The target was the bacterial small ribosomal subunit protein uS17, an RNA-binding component of the ribosome. The site lay mainly on its β-strands and extended toward its C-terminus. The binder was a 112-residue nanobody, numbered sequentially along the chain rather than by an antibody scheme. All structures and binding changes described here were computed predictions, not experimental observations.

Target sequence: MAETTSSTADSTRARRKTRQGVVVSDKMDKTVTIALVRRYAHPVYGKQVTRTKKVKARNSEGEQAAKAGDTVRIMETRPLAKTVRWRVTAIVERAK

Starting nanobody: EVQLVESGGGLVQAGGSLRLSCVASGITFGDGWLAWYRQPPGNERDWVATIVPDEGFYADSVKGRFTVSRDNAKNTLYLQMNSLEPEDTATYYCWDSSYRIWGQGTLVTVSS

Here is the predicted structure of the unmutated complex.
Amino acid sequence: MAETTSSTADSTRARRKTRQGVVVSDKMDKTVTIALVRRYAHPVYGKQVTRTKKVKARNSEGEQAAKAGDTVRIMETRPLAKTVRWRVTAIVERAK
Amino acid sequence: EVQLVESGGGLVQAGGSLRLSCVASGITFGDGWLAWYRQPPGNERDWVATIVPDEGFYADSVKGRFTVSRDNAKNTLYLQMNSLEPEDTATYYCWDSSYRIWGQGTLVTVSS
């Protein structure tokens, strides 16, 4: 089982989730690895806890393809491959 | 109001080291990610490194030679650059994901 999946069984019924993250690898064909920063309150202490999760997303084609270093918006999608559950929907910030 | 100011650039011999700093004013760096980019003379800006709360990521061209870090008490992002090569010559820019702002850059020149 992939230990870094972002979906939970009860969270996906009504709408697709969107997230914003940074592309940290673009070495795979049509697929990028995105780092997502997540924050939550510690269930006992109430203090904010910050964690990083890496997910794979299907990249855009052509000149709109995201590259390492880009800030992107991704949307949850049906599995496009065994480990690819997201799709890049916008490039929020390009390096160039 | 909100600014990022890079410093630490300069002229250095190949094989040398520099540490760049980026200080935020008007904001405190948040829990998002911070990044370094560089623009070689006459070329487009390239990604160098990104730091998230738990981890740093690097372009292949700098992996093993550069280290990104942050000091939250000083509201400062650092880039430690070792084993510098002439192709590392560029203006280095700091970027903050929360405000989506750039610094004005600090020039690094590596001579052989």
């Amino acid at each position: 089982m992939a230990e870094t999946t972002s979906s939970t069984a009860d969270s996906t019924r009504a709408r697709r989730k969107t997230r914003q993250g940074v592309v940290v690898s673009d070495k795979m064909d049509k697929t990028v690895t995105i780092a997502l920063v997540r924050r939550y309150a510690h269930p006992v202490y109430g203090k904010q806890v910050t964690r990083t999760k890496k997910v794979k997303a299907r990249n855009s084609e052509g000149e709109q393809a995201a590259k390492a270093g880009d800030t992107v918006r991704i949307m949850e999608t049906r599995p496009l491959a065994k480990t690819v559950r997201w799709r890049v929907t916008a490039i929020v910030e390009r390096a160039k | 109001e909100v600014q990022l100011v890079e410093s630490g650039g300069g002229l250095v011999q190949a094989g040398g080291s520099l540490r760049l700093s980026c200080v935020a004013s008007g904001i405190t760096f948040g829990d998002g990610w911070l990044a370094w980019y560089r623009q070689p003379p006459g070329n487009e800006r390239d990604w160098v490194a990104t730091i998230v709360p738990d981890e740093g990521f690097y372009a292949d061209s700098v992996k093993g030679r550069f280290t990104v870090s942050r000091d939250n008490a000083k509201n400062t992002l650092y880039l430690q650059m070792n084993s510098l090569e002439p192709e590392d010559t560029a203006t280095y820019y700091c970027w903050d994901s929360s405000y989506r702002i750039w610094g004005q850059g600090t020039l690094v020149t590596v001579s052989s």

Every mutation was made in the binder, and each variant was built on and compared with the best design so far, initially the starting nanobody.

The first variant had leucine in place of Pro53, a CDR2 residue that rested on target Val37 and Thr50. The prediction suggested no real difference in affinity, and the mutation was not kept. Leucine exchanged target Val37 for Arg51, while binder Asp54 lost its hydrogen bonds to target Thr52. The gains and losses may have cancelled.

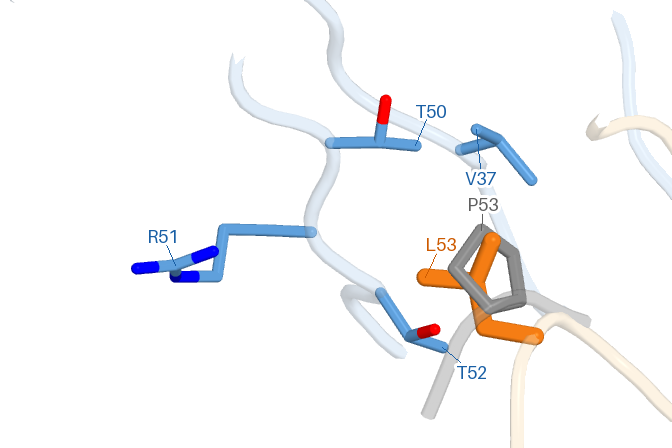
Leucine in place of Pro53 near target Val37, Thr50 and Arg51, with the old side chain gray, the new one orange and the target blue. The close-ups each come from a single predicted structure, whose polar contacts are dashed; a bond that most other predictions lack is treated as absent in the text.

The next variant combined tyrosine in place of Asp31, asparagine in place of Gly32, isoleucine in place of Thr50 and glycine in place of Pro53. In CDR1, Asp31 had formed a salt bridge with target Arg39 and Gly32 had grazed Val37; in CDR2, Thr50 had lain against target Val22. The binder ended up with weaker predicted binding. Tyr31 hydrogen-bonded to the backbone of target Gln48 but could not supply the salt bridge, and Gly53 made little contact. Either loss could have contributed.

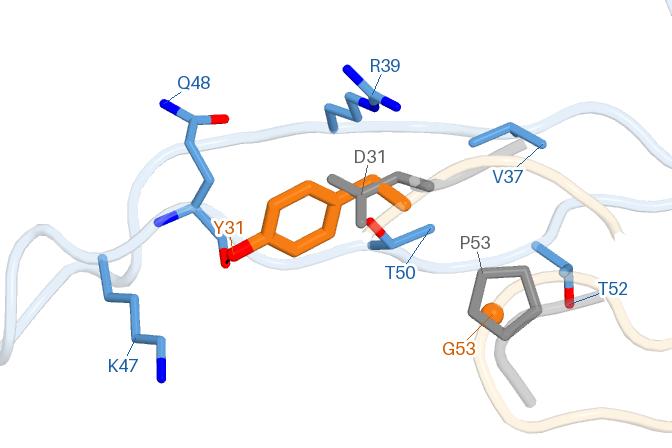
Tyrosine in place of Asp31 and glycine in place of Pro53, with target Arg39, Gln48 and Thr50.

Another variant carried glutamate in place of Asp31, lysine in place of Pro53, asparagine in place of Asp54 and valine in place of Phe57. Asp54 had hydrogen-bonded to target Thr52, and Phe57, also in CDR2, had covered target Val24, Ala35 and Lys54. Under these mutations, predicted affinity fell sharply. No reliable binding mode emerged, so no single mutation could be blamed.

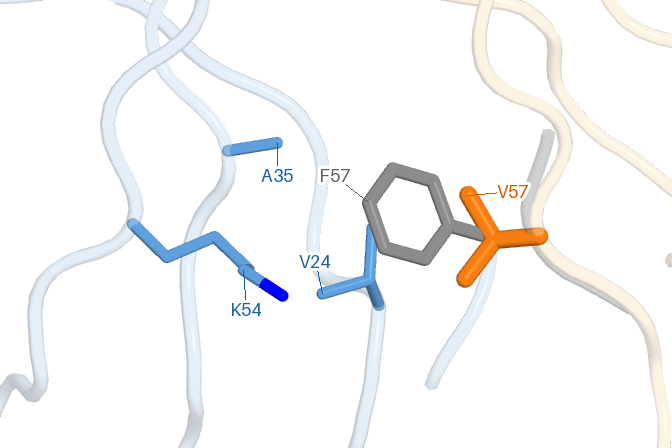
Valine in place of Phe57, overlaid on the earlier pose, with target Val24, Ala35 and Lys54.

Tyrosine was then tried in place of Trp33, a CDR1 residue lying across target Gly21, Val22 and Thr71. The predicted outcome was a loss of affinity. Tyrosine gained a hydrogen bond to Thr71 but left Gly21, suggesting that the polar contact did not repay the lost packing.

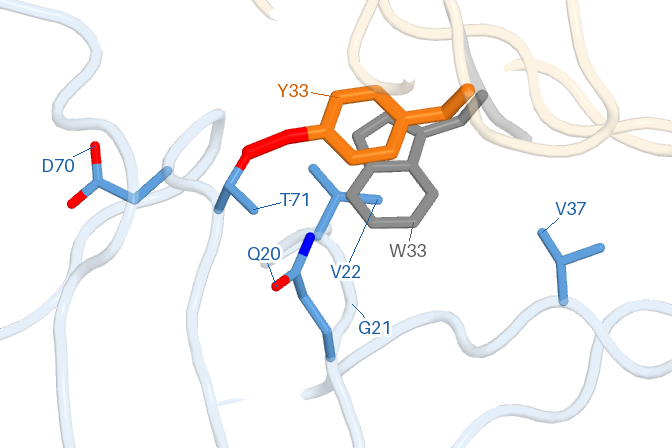
Tyrosine in place of Trp33, with target Gly21, Val22 and Thr71.

Tyrosine in place of Trp95 altered a CDR3 residue that leaned on target Glu93. The result was a worse binder in the model. The contact with Glu93 persisted, so the contacts offered no clear explanation, although the smaller ring may have buried less surface.

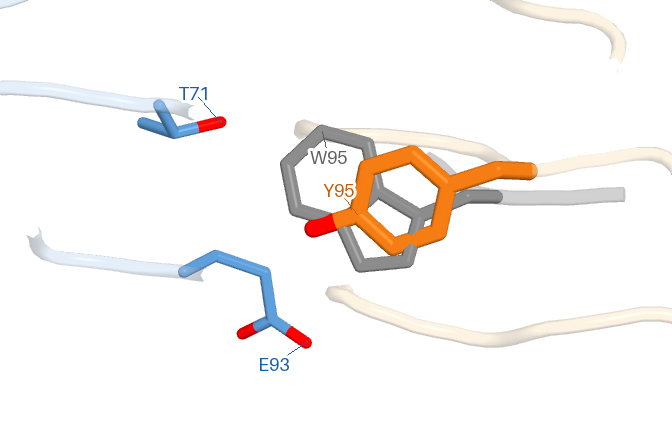
Tyrosine in place of Trp95, with target Thr71 and Glu93.

The following variant had alanine in place of Pro53 and, in CDR3, glycine in place of Ser98, histidine in place of Tyr99 and leucine in place of Arg100. Of these CDR3 residues, only Arg100 had reached the target, brushing Val92 and Glu93. The prediction indicated essentially unchanged affinity, and the starting design was retained. Ala53 touched target Thr50 and Arg51 but not Val37. A new salt bridge from binder Arg45 to target Glu93 may have helped offset Asp54's lost bonds to target Thr52.

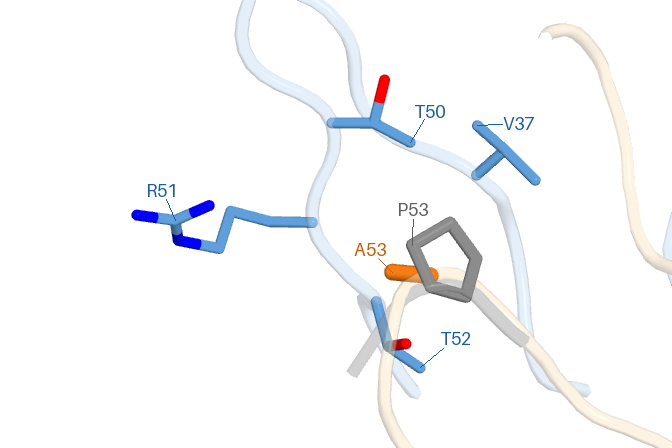
Alanine in place of Pro53, with target Val37, Thr50 and Arg51.

Next came asparagine in place of Asp31, tyrosine in place of Trp33, leucine in place of Pro53 and leucine in place of Phe57. These positions had held target Arg39 and the nonpolar surface around Val22, Val24 and Val37. The binder was predicted to bind far worse, and could not be placed with confidence. Tyr33 had already been unfavorable alone, and removing the charge opposite Arg39 may have added to the cost.

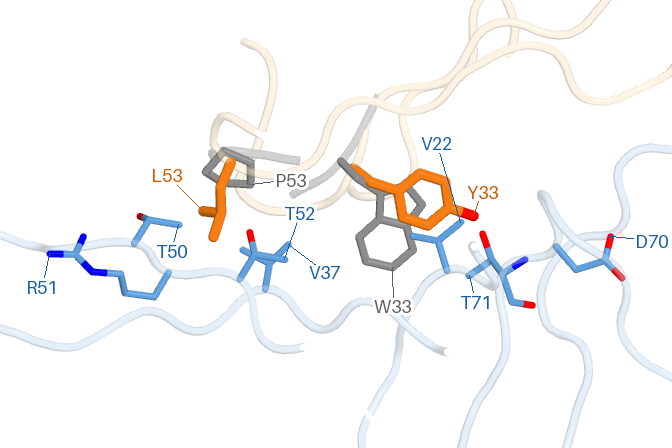
Tyrosine in place of Trp33 and leucine in place of Pro53, overlaid on the earlier pose, with target Val22, Val37 and Thr71.

A further variant joined leucine in place of Trp33, valine in place of Pro53, histidine in place of Tyr99 and leucine in place of Arg100. Trp33 and Pro53 had rested on the target strands bearing Val22 and Val37, whereas the CDR3 pair had contributed little contact. With this set, predicted affinity rose greatly, and all four mutations entered the best design so far. Leu33 kept target Gly21 and Val22, and Val53 added Arg51 while retaining Val37 and Thr50. Binder Asp54 lost its hydrogen bonds, but framework residues Tyr37 and Trp47 bonded to the backbone of target Arg94 and Ala95, respectively, and binder Arg45 paired with Glu93. Compact aliphatic side chains may have let the framework settle against the target's C-terminus, although this variant isolated no mutation.

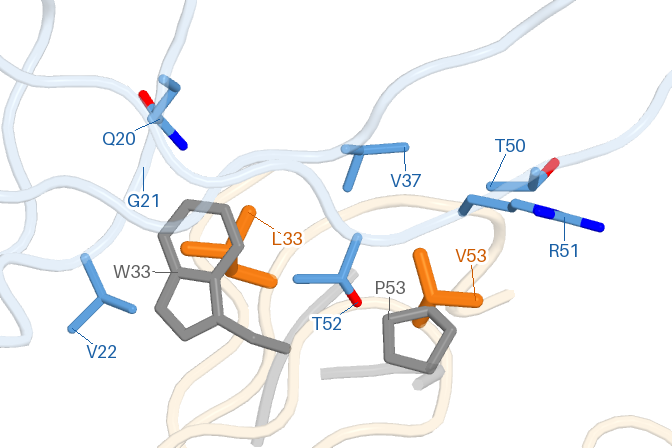
Leucine in place of Trp33 and valine in place of Pro53, with target Gly21, Val22, Val37, Thr50 and Arg51.

That design received isoleucine in place of Thr50, tryptophan in place of Phe57, threonine in place of Ser98 and valine in place of Leu100. The first two had packed against target Val22 and the Val24 patch, and the others had skimmed Gln20 and Val92. The predicted outcome was a large loss of affinity, with no dependable pose. Crowding by tryptophan was one possible cause.

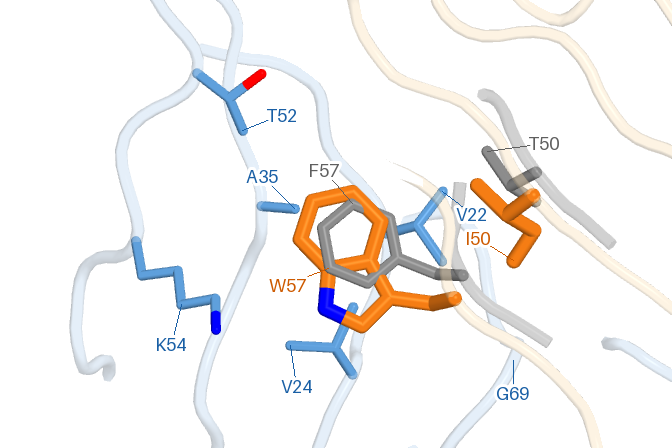
Tryptophan in place of Phe57 and isoleucine in place of Thr50, with target Val22, Val24 and Ala35.

Another combination placed glutamate at Asp31, isoleucine at Val52, leucine at Phe57 and leucine at Ser98. Val52, in CDR2, had nestled against target Ala35, Leu36 and Val37 and hydrogen-bonded through its backbone to Thr52, while Asp31 had met target Arg39 and Thr50. This gave a much worse predicted binder whose position was uncertain. Even conservative lengthening at 31 or 52 may have upset a close fit.

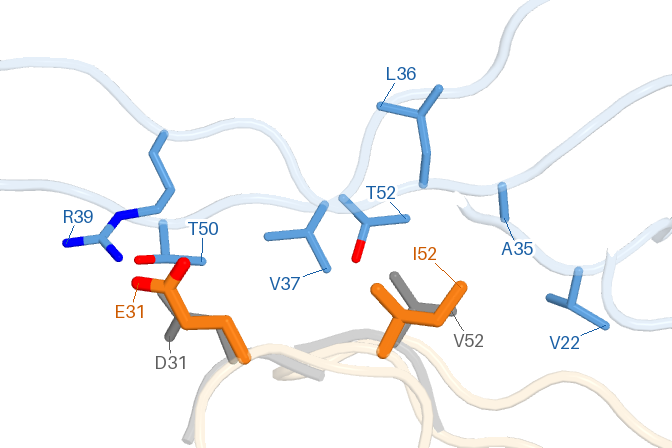
Isoleucine in place of Val52 and glutamate in place of Asp31, overlaid on the earlier pose, with target Ala35, Val37, Arg39 and Thr52.

Valine in place of Phe57 was then tested alone, removing the ring that covered target Val24, Ala35 and Lys54. The prediction pointed to a gain in affinity, and this became the best design so far. Val57 settled on target Val22 and Val24, and binder Asp31 gained a hydrogen bond to target Thr50, although binder Arg45 lost its salt bridge. A short branched side chain probably suited these valines. Its earlier poor showing may have reflected the accompanying mutations or the different background.

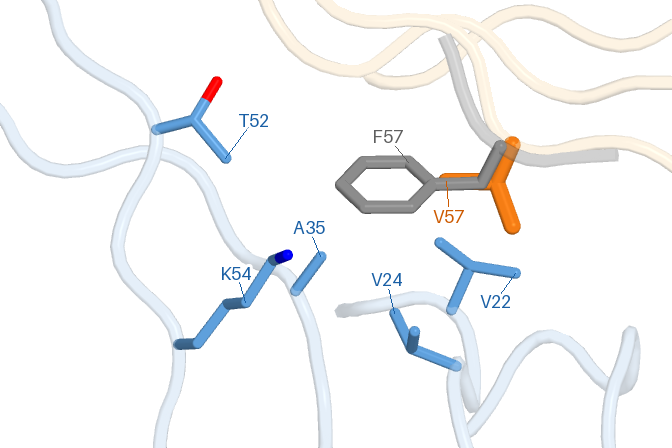
Valine in place of Phe57, with target Val22, Val24 and Ala35.

The next variant had glutamate in place of Asp31, isoleucine in place of Thr50, leucine in place of Val52 and valine in place of Ser97. The first three had engaged target Arg39, Val22 and the Ala35 region, respectively; Ser97, in CDR3, had only glanced Gln20 and Thr71. The binder ended up with much weaker predicted binding. Glu31 lost the salt bridge despite keeping its charge, Leu52 lost the backbone bond and most of its packing, and binder Leu33 slid off target Gly21 and Val22. Val97's new contacts with target Gln20 and Val22 apparently did not compensate.

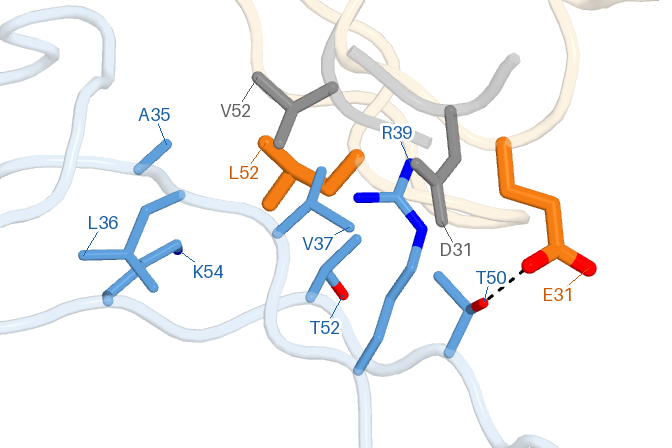
Leucine in place of Val52 and glutamate in place of Asp31, with target Ala35, Leu36, Arg39 and Thr52.

Arginine in place of Leu100 restored the starting residue at a position with only marginal contact to target Val92. Under this reversion, predicted affinity dropped steeply, and no trustworthy pose remained. Leucine therefore mattered in this background, although it had not sufficed for a gain in the variant with Ala53. Its slight contact did not explain the effect.

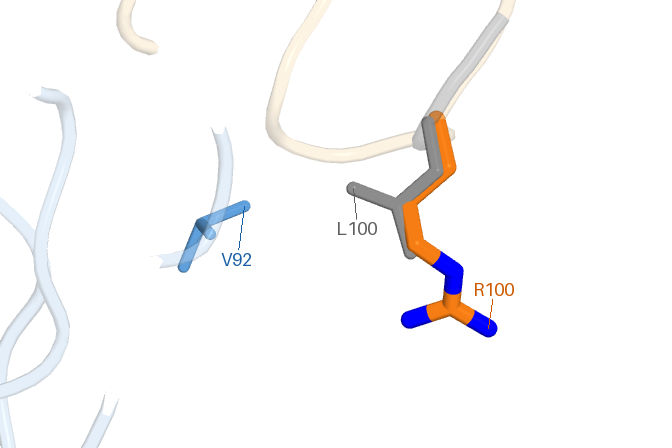
Arginine in place of Leu100, overlaid on the earlier pose, with target Val92.

Leucine in place of Val53 lengthened a side chain seated on target Val37, Thr50 and Arg51. The predicted outcome was a large loss of affinity, without a well-defined complex. Leucine had been tolerated in the starting design, so the fit here may have become more demanding.

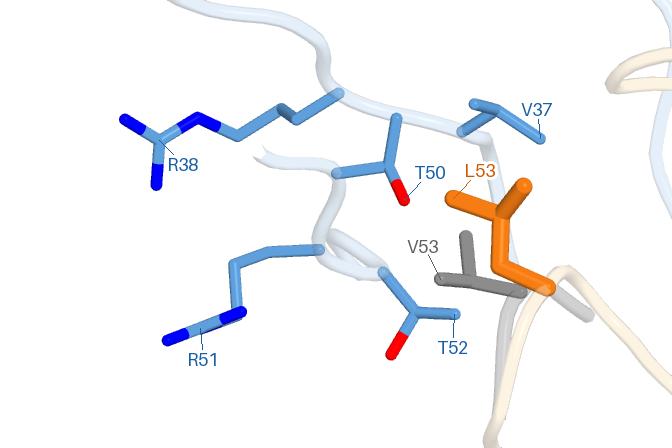
Leucine in place of Val53, with target Val37, Thr50 and Arg51.

Leucine in place of Val53 was also combined with glutamine in place of Glu55, histidine in place of Ser97 and phenylalanine in place of Leu100. Glu55, in CDR2, had formed a salt bridge with target Lys54. The model gave a far worse binder and no convincing pose. Leu53 alone could account for that, leaving the other mutations unresolved.

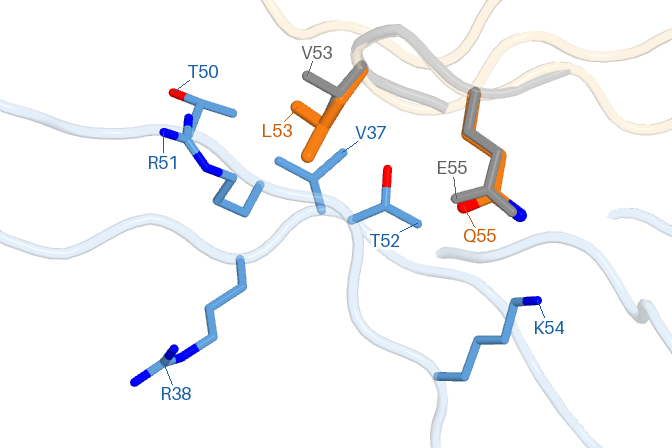
Leucine in place of Val53 and glutamine in place of Glu55, overlaid on the earlier pose, with target Val37, Thr50 and Lys54.

Glycine in place of Val52 removed the side chain that met target Ala35, Leu36 and Thr52. The prediction indicated a large loss of affinity. Gly52 scarcely reached the target, the binder shifted, and its framework hydrogen bonds to target Arg94 and Ala95 disappeared. Valine probably helped hold the whole interface in register.

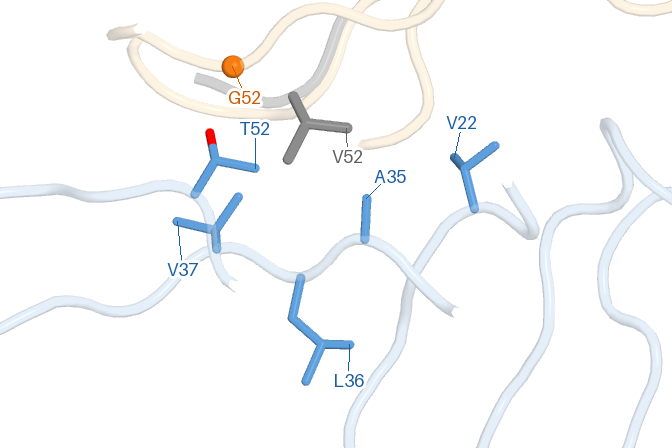
Glycine in place of Val52, with target Ala35, Leu36 and Thr52.

Glutamate in place of Asp31, proline in place of Thr50, tyrosine in place of Glu55 and methionine in place of Val57 changed the partners of target Arg39, Lys54, Val22 and Val24. The binder was expected to bind much more weakly, and its placement was unreliable. Lost charge pairing or proline's distortion of a strand were plausible but unseparated causes.

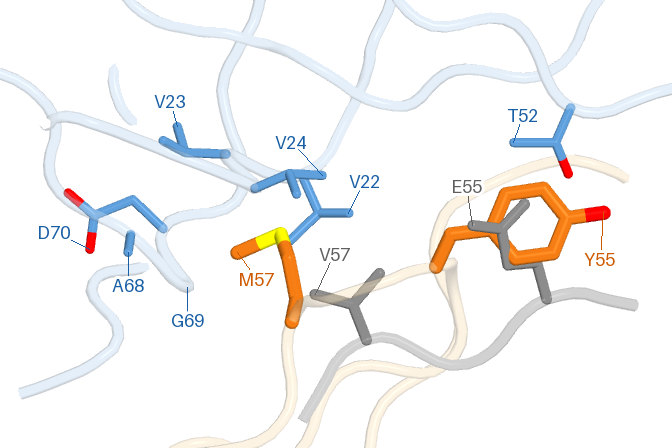
Methionine in place of Val57 and tyrosine in place of Glu55, overlaid on the earlier pose, with target Val22, Val24 and Thr52.

The best design overall carried Leu33, Val53, Val57, His99 and Leu100. It had a confidently modelled interface and was predicted to bind far better than the starting nanobody.

Final nanobody: EVQLVESGGGLVQAGGSLRLSCVASGITFGDGLLAWYRQPPGNERDWVATIVVDEGVYADSVKGRFTVSRDNAKNTLYLQMNSLEPEDTATYYCWDSSHLIWGQGTLVTVSS

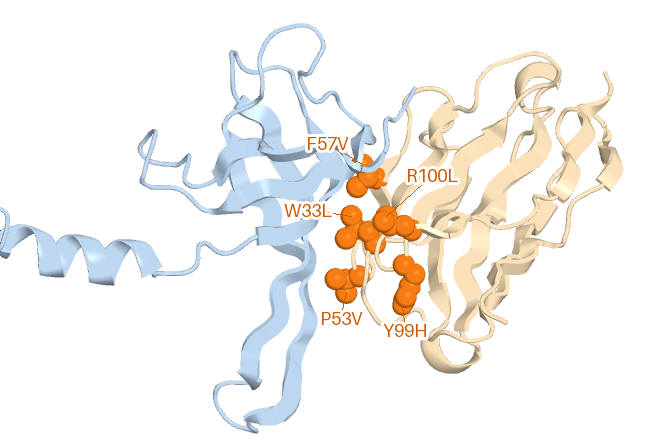
The final complex, with the target pale blue, the binder pale orange and side chains that differ from the start as orange spheres.

The predictions favored compact nonpolar side chains against this target's strands: binder Leu33 on Gly21 and Val22, Val52 on Ala35 and Leu36, Val53 on Val37, Thr50 and Arg51, and Val57 on Val22 and Val24. The best design also kept binder Thr50 against target Val22, with acidic Asp31 and Glu55 opposite target Arg39 and Lys54, although those three were never changed alone. At the target's C-terminus, the predictions favored the large ring of binder Trp95 against Glu93, backbone hydrogen bonds from framework Tyr37 and Trp47, and leucine at binder position 100. They argued against tyrosine at binder positions 33 or 95 in the starting design, and against glycine at 52, leucine at 53 or arginine at 100 in the improved one. Every variant that replaced Asp31 or Thr50 also fared worse, though always alongside other mutations.